The target is a bacterial NAD-dependent epimerase/dehydratase family protein, possibly a single domain of it.

Target sequence: MKKKIIIFGATGNTGSYLLEYALNFFNKEEYEIIASGRRETTFFSKRGIPYYSVDITKEEDFDKLPMENIHAVMLLSAQIPSYMDTYCPIKYLDSIVIGGFNVLEYCRKCHVDRIIYTQTVFDISLYSHDTILKPDMKPNFSYTGDHAIYVISKNTALDLIEHYYPNFRKRMKSEIAMHFLVSLLSLHCVLVKRRCQ

Starting minibinder: MSEAQRVLELLKKVIRELAKKFGMSPEKEEKLIKIVEKLFSSPEITKKSMFKGVRDLSKLLSPEEQTVLTAMFQVDILKRSR

Folding the sequences together gives this model.
């Protein structure tokens, strides 16, 4: 039985390219790459990629997903707020916090070894430009303005990850790689290897 | 090998794969390599130098190239966790 890798948020621009590269990168005899997103779409099925339409804010939608041999989950971030015309903080809370929690419950039930979570560069926005980038930097950002609830939501989801995967923050393998990734597209990818709980 | 040196080698690998995928000129590929070599020349990287290095890359990359670079790097990070 192939080891499954599930990519939540696959219908975004970054997600489709990530899936294409992952399909070429991982051995297809050993791994199965699975796309998941909220939208109904034939884009992935036309390319022979397994796809599940899952609204992560709805616990019952996870019944659509496979439950066996889940090696890793990638939880890609939502759109960056600076590209949105409409301020809607409940959207961040629902998708990031509630959705993140539901994904983590799926991971617990399925004994998923690894989770990849994208943080935001906005969680360090108030550090000076001369600050040396280090592992385990504490969040330092403004609680006011239209990015605040987004950052709070992302930090809350990261705290929830720490609950399910103890020492998640301490087990980051490359802080420089994470800061580089965050700086590219406002994404912070945190990858750790986990035992089943 | 330092963490900065390990990330630099990974980024050089990813940039060469990106250049092949998009048929980049050798000149463009070398410019991209030099940017990451400069960024990771010090074991201590400031917030300012990281953002400058990323901005310099984005000026040379199309939106599609930048998106693919990010995706490749995310997948390589997943592989490195083993």
């Amino acid at each position: 039985m192939k080891k499954k890798i599930i990519i939540f948020g696959a219908t975004g621009n970054t997600g489709s390219y990530l899936l294409e590269y992952a399909l070429n990168f991982f051995n297809k005899e050993e791994y199965e790459i699975i796309a998941s997103g909220r939208r109904e779409t034939t884009f992935f099925s036309k390319r022979g990629i397994p796809y599940y339409s899952v609204d992560i804010t709805k616990e019952e939608d996870f019944d659509k997903l496979p439950m066996e041999n889940i090696h890793a989950v990638m939880l890609l971030s939502a759109q960056i707020p600076s590209y949105m015309d409409t301020y809607c903080p409940i959207k961040y809370l629902d998708s990031i916090v509630i959705g993140g929690f539901n994904v983590l419950e799926y991971c617990r039930k399925c004994h998923v070894d690894r989770i990849i979570y994208t943080q935001t560069v906005f969680d360090i926005s108030l550090y000076s430009h001369d600050t040396i980038l280090k592992p385990d930097m504490k969040p330092n950002f403004s609680y006011t303005g239209d990015h605040a609830i987004y950052v709070i939501s992302k930090n809350t989801a990261l705290d929830l990850i720490e609950h399910y995967y103890p020492n998640f923050r301490k087990r980051m393998k490359s802080e420089i790689a994470m800061h580089f990734l965050v700086s590219l597209l406002s994404l912070h990818c945190v990858l750790v290897k986990r035992r089943c709980q | 090998m330092s963490e900065a040196q390990r990330v630099l080698e990974l980024l050089k690998k990813v940039i060469r794969e990106l250049a092949k995928k998009f048929g980049m000129s050798p000149e463009k590929e070398e410019k991209l390599i030099k940017i990451v070599e400069k960024l990771f020349s010090s074991p201590e990287i400031t917030k300012k130098s990281m953002f400058k290095g990323v901005r310099d890359l984005s000026k040379l990359l199309s939106p599609e190239e930048q998106t693919v670079l990010t995706a490749m790097f995310q997948v390589d990070i997943l592989k490195r966790s083993r």

All structures and binding changes described here came from computational prediction, not from experiment.

## Candidate 1: positions 76 and 79

Asp76His/Lys79His changed two residues in the binder's fourth helix, both of which had rested on target Phe25. The pair was predicted to boost binding and became the running best. Both histidines kept that contact, while His76 also packed against and hydrogen-bonded to target Tyr21, and His79 reached target Phe26. Their rings probably suited this aromatic patch, though neither was tested alone.

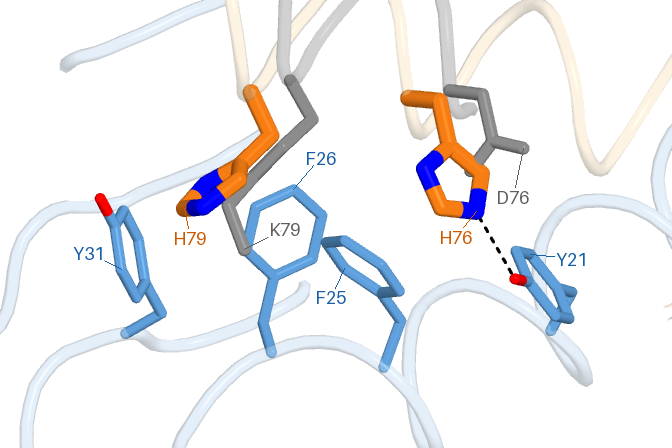
Asp76His/Lys79His beside target Tyr21, Phe25 and Phe26, with old side chains in gray, new ones in orange and target residues in blue. Throughout, dashed lines are the polar contacts of just the one model drawn; the text goes by what most predictions agree on, which may be fewer bonds.

## Candidate 2: positions 73 and 82

Phe73Gly/Arg82Thr replaced a fourth-helix ring lying on target Leu181 and a terminal arginine that grazed target Arg114. Predicted binding hardly moved, and the running best stayed. In a shifted pose, Gly73 only brushed target Met178 and Val182, and Thr82 met target His71. New contacts elsewhere, including with target Leu18, may have offset the missing ring.

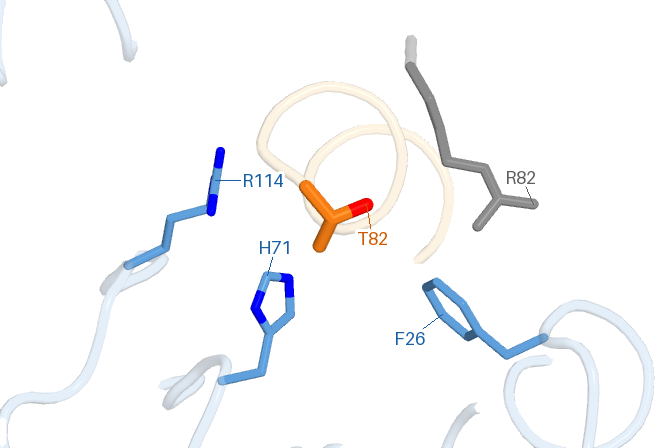
Arg82Thr near target Phe26, His71 and Arg114, with the old binder laid onto the new pose.

## Candidate 3: positions 4 and 47

In Ala4Leu/Lys47Gln, the first-helix alanine had no consistent target contact. The third-helix lysine had hydrogen-bonded to the target backbone at Ile124, Ser125, Tyr127 and Thr131. The candidate was predicted to leave binding about the same and was set aside. Leu4 skimmed target Ala177, while Gln47 kept those bonds except the one to Ser125. A flexible hydrogen-bond donor apparently served here even without a charge.

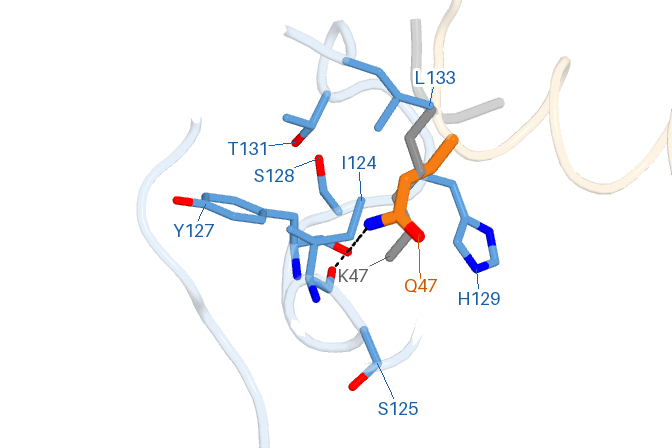
Lys47Gln among target Ile124, Ser125, Tyr127, His129 and Thr131.

## Candidate 4: positions 64, 70 and 82

Glu64Asp/Thr70Ile/Arg82Phe altered the glutamate hydrogen-bonded to target Tyr17, the fourth-helix threonine against target Leu185, and the arginine just touching target Arg114. No appreciable change in binding was predicted, so none was kept. The shorter Asp64 lost the hydrogen bond, Ile70 added target Leu184 and His188, and Phe82 settled among target Ile5, Phe26, Tyr31, His71 and Arg114. Gains and losses may have cancelled.

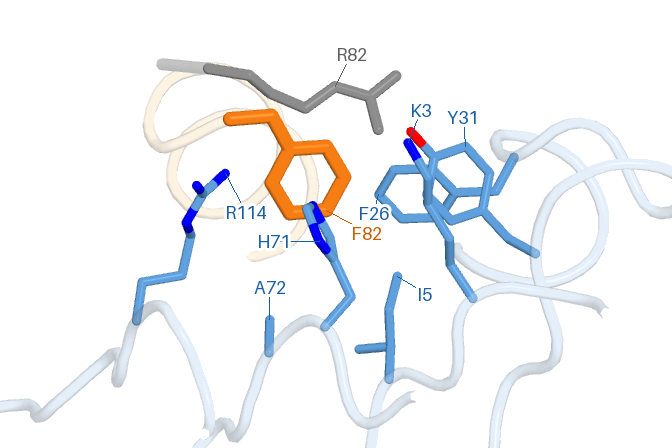
Arg82Phe with target Ile5, Phe26, Tyr31, His71 and Arg114.

## Candidate 5: positions 48, 51 and 71

Lys48Glu/Phe51Gly/Ala71Glu replaced third-helix residues touching target His129 and Val121, respectively, and a fourth-helix alanine against target Leu18. Together they were predicted to diminish binding and were dropped. Glu48 preserved the His129 contacts, but Gly51 lost Val121. Glu71 pressed against target Tyr17 and Leu18, and binder Glu64 and Thr67 came away from Tyr17. The lost ring or the carboxylate crowded against a hydrophobic surface could have been responsible.

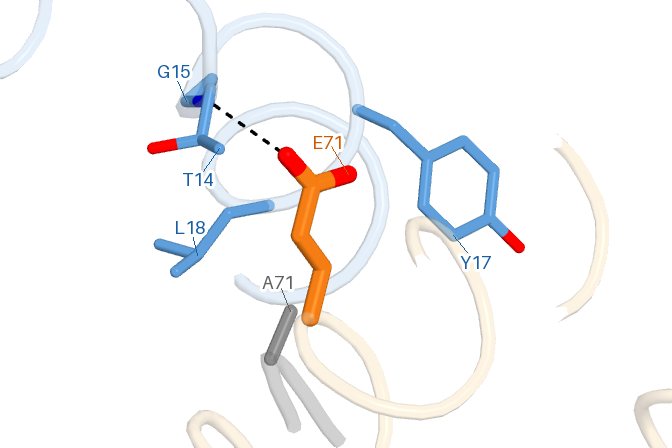
Ala71Glu next to target Thr14, Tyr17 and Leu18.

## Candidate 6: positions 17 and 47

Glu17Ala/Lys47Trp exchanged a first-helix glutamate hydrogen-bonded to target Tyr21 and the lysine bonded to the target's backbone around Ser125. Binding was predicted to diminish, leaving the running best in place. Ala17 scarcely reached Tyr21. Trp47 packed widely, from target Val121 to Leu184, but lost the bonds to Ser125 and Tyr127, and the pose shifted. The extra bulk seemingly could not make up for the polar contacts lost at both positions.

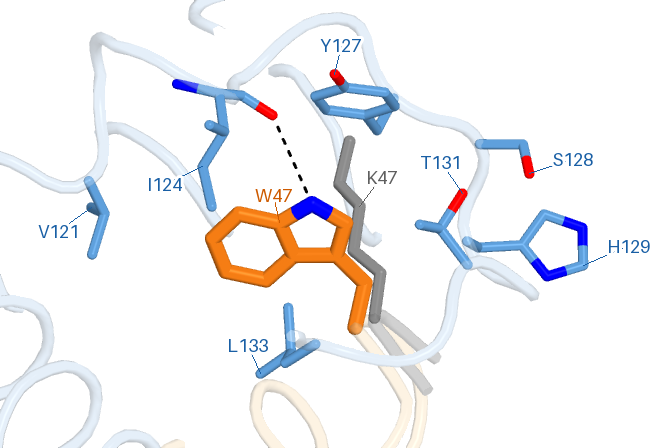
Lys47Trp among target Val121, Ile124, Tyr127, His129 and Leu133.

## Candidate 7: positions 3 and 44

Glu3Ile/Glu44Lys removed acidic side chains from the first helix, against target Lys173 and Ser174, and from a loop, against target Ile132. Predicted binding held level, and the pair went no further. Although the pose moved, Ile3 still touched Ser174 and Lys44 still touched Ile132, suggesting that neither contact needed a negative charge.

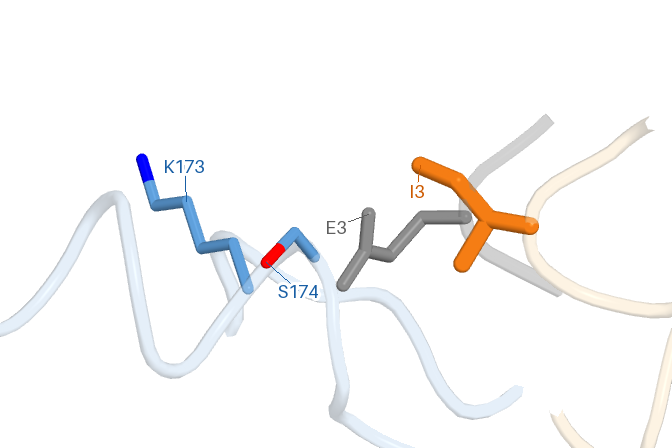
Glu3Ile beside target Lys173 and Ser174.

## Candidate 8: positions 3 and 66

Glu3Thr/Gln66Asp changed the same glutamate by target Lys173 and Ser174, plus a fourth-helix glutamine that lightly touched target Leu184. The substitutions were predicted to make little difference to binding and were not retained. Thr3 lay against target Glu175, and Asp66 stayed at the fringe of Leu184. Both positions looked peripheral.

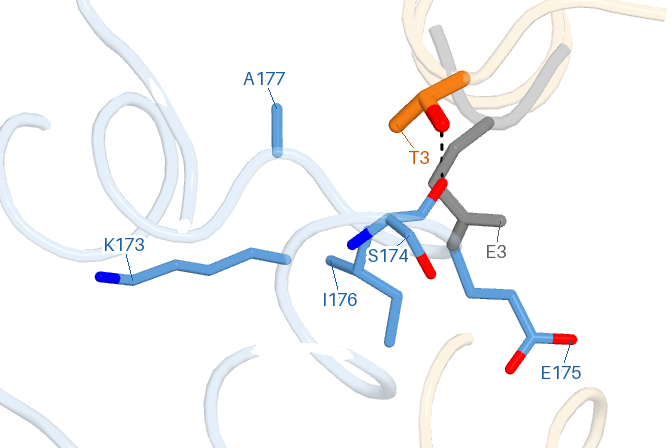
Glu3Thr near target Lys173, Ser174 and Glu175.

## Candidate 9: positions 43 and 46

Pro43Glu/Thr46Val fell in the loop before the third helix, where the proline had no stable target contact and the threonine lay against target Asp130. This pair was predicted to diminish binding sharply and was discarded. Both new residues packed on target Ile176 instead. Binder Glu44 left target Ile132, and binder Ile45 lost its backbone hydrogen bond with target Leu133. The loop had probably slipped out of alignment, whether from losing proline's rigidity, threonine's hydroxyl or both.

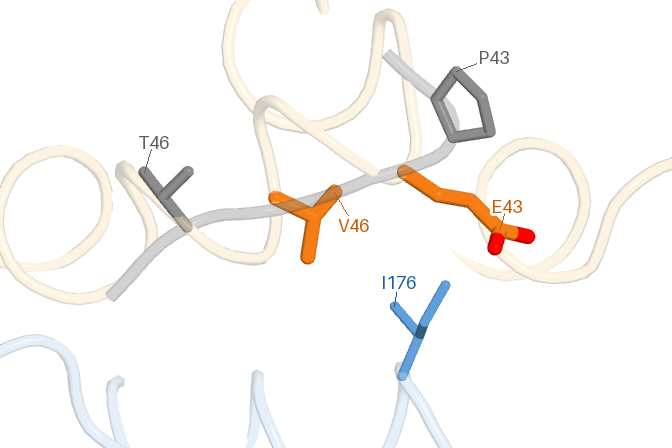
Pro43Glu/Thr46Val near target Ile176, with the old binder laid onto the new pose.

## Candidate 10: positions 43, 50 and 70

Pro43Gln/Met50Leu/Thr70Tyr replaced that proline, a third-helix methionine on target Leu133 and Phe180, and the threonine on target Leu185. With binding predicted to be essentially unchanged, the running best stood. Gln43 made no lasting contact, Leu50 kept methionine's partners and added target His179, and Tyr70 reached target Thr14 and hydrogen-bonded to target Thr118. Proline thus seemed dispensable, pointing to Val46 or the charge of Glu43 in the previous candidate.

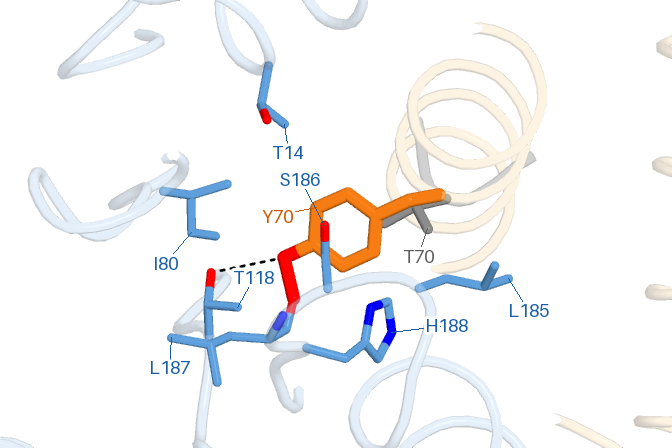
Thr70Tyr with target Thr14, Thr118 and Leu185.

## Candidate 11: positions 17, 76 and 79

Glu17Lys/His76Asp/His79Lys reversed the charge of the glutamate bonded to target Tyr21 and reverted the histidines covering target Tyr21, Phe25 and Phe26. The combination was predicted to diminish binding, so the running best remained. Lys17 and Asp76 both hydrogen-bonded to Tyr21 but did not pack on it, while Lys79 still touched both phenylalanines. Packing on Tyr21 may therefore have mattered more than the hydrogen bond alone, although the effect of Lys17 could not be separated out.

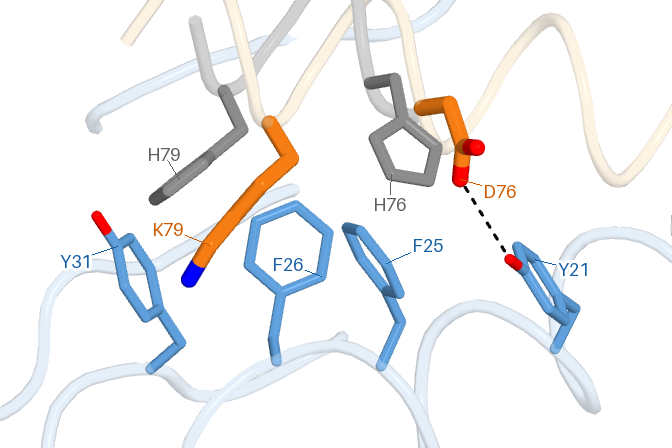
His76Asp/His79Lys beside target Tyr21, Phe25 and Phe26.

## Candidate 12: positions 50 and 82

Met50Tyr/Arg82Leu replaced the methionine on target Leu133 and Phe180 and the arginine at the edge of target Arg114. Binding was predicted to get a boost, making this the running best. In a shifted pose, Tyr50 packed on target Leu133, Ser183 and Leu184 and hydrogen-bonded to Ser183 and the Phe180 backbone. Leu82 lay against target Phe26, Tyr31 and Arg114. A larger ring at 50 and a nonpolar terminus away from like-charge repulsion could each have helped, though earlier candidates that replaced Arg82 had shown no net gain.

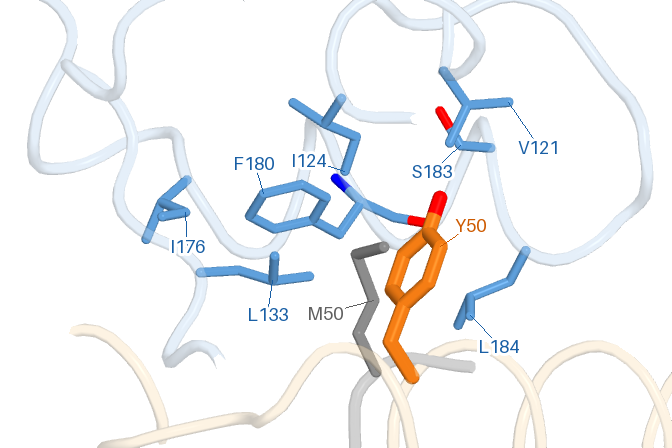
Met50Tyr among target Leu133, Phe180, Ser183 and Leu184.

## Candidate 13: positions 69 and 70

Leu69Phe/Thr70Val changed neighbors in the fourth helix: a leucine with no regular target contact and a threonine now only glancing target Leu185. Predicted binding stayed much as it was, and the pair was left behind. Phe69 packed on target Leu184 and Leu185, while Val70 made slight contact with target Val182 and Leu185. The contacts did not explain why the added packing brought no gain.

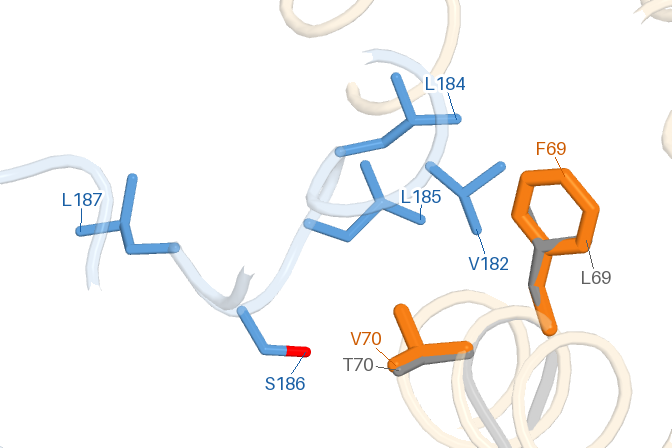
Leu69Phe/Thr70Val near target Val182, Leu184 and Leu185.

## Candidate 14: positions 3 and 50

Glu3Asp/Tyr50Trp shortened a glutamate that no longer held a target contact and enlarged the tyrosine bonded to target Phe180 and Ser183. The pair was predicted neither to boost nor to diminish binding noticeably, and was not adopted. Asp3 touched target Lys173. Trp50 lacked tyrosine's hydrogen bonds but packed on target Val121, Ile124, Leu133, Phe180 and Leu184, so broader hydrophobic contact may have compensated.

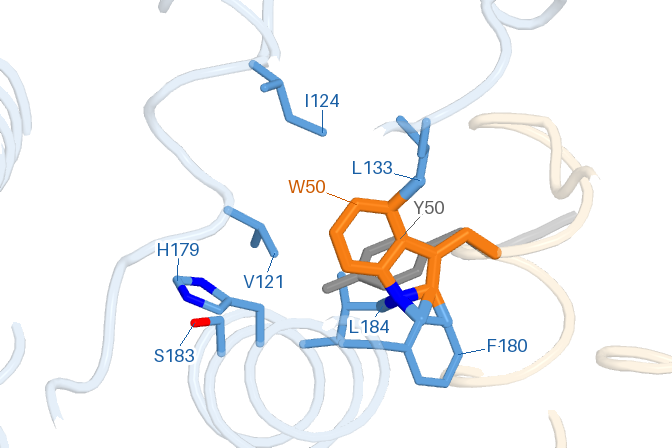
Tyr50Trp among target Val121, Ile124, Leu133, Phe180 and Leu184.

## Candidate 15: positions 70, 73 and 74

Thr70Val/Phe73Tyr/Gln74Leu altered the middle of the fourth helix. The threonine had grazed target Leu185, the phenylalanine had covered target Met178, Leu181 and Val182, and the glutamine had rested on target Leu18. These substitutions were predicted to boost binding and were carried forward. Val70 packed on Leu185, Tyr73 on Leu181 and Leu74 on Leu18, and binder Thr67 gained target Asn13. Nonpolar side chains at 70 and 74 plausibly matched the leucines better. Val70 had brought no gain alongside Phe69, which hinted at a role for the other two without isolating either.

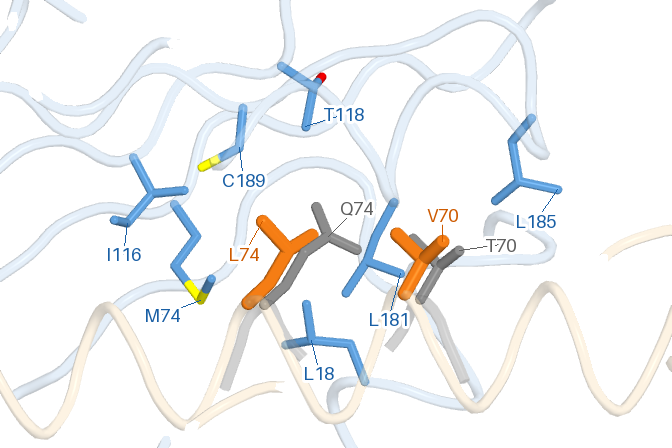
Thr70Val/Gln74Leu with target Leu18, Leu181 and Leu185.

## What the predictions favored

Candidate 15 was the best design overall, predicted to boost binding greatly over the start, with a confidently modelled interface. It carried Met50Tyr/Thr70Val/Phe73Tyr/Gln74Leu/Asp76His/Lys79His/Arg82Leu.

Final sequence: MSEAQRVLELLKKVIRELAKKFGMSPEKEEKLIKIVEKLFSSPEITKKSYFKGVRDLSKLLSPEEQTVLVAMYLVHILHRSL

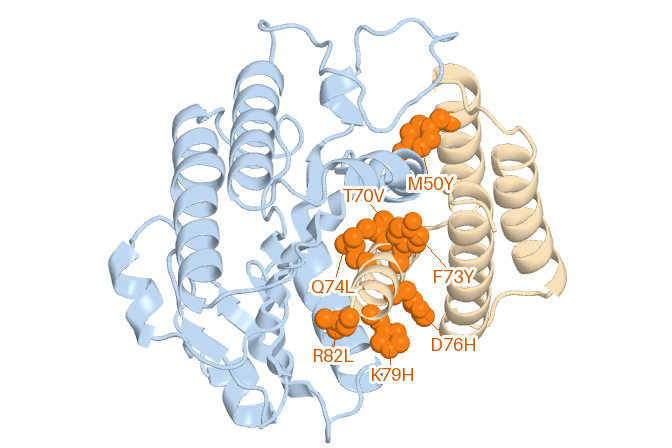
The final complex, with the target in pale blue, the binder in pale orange and side chains that differ from the start as orange spheres.

Along the binder's fourth helix, the predictions favored nonpolar side chains at 70 and 74 facing target Leu185 and Leu18, histidine rings at 76 and 79 over target Tyr21, Phe25 and Phe26, and leucine at 82 by target Phe26 and Tyr31. Binder Val75 and Leu78 also made extensive hydrophobic contact but were never varied, and Glu17 and Glu64 hydrogen-bonded to target Tyr21 and Tyr17, respectively.

Around the third helix, they favored a large aromatic at 50 between target Leu133 and Phe180, a flexible donor such as lysine or glutamine at 47, and a loop that kept binder Ile45 bonded to the Leu133 backbone. Binder positions 3, 4, 44 and 66 appeared tolerant.

Because substitutions always came in groups, the cautions applied to combinations. Above all, the predictions argued against Glu43 with Val46 in the binder's loop. They also disfavored tryptophan at 47 with alanine at 17, a carboxylate at 71 in a design also lacking Phe51 and Lys48, and charged replacements for the histidines together with lysine at 17.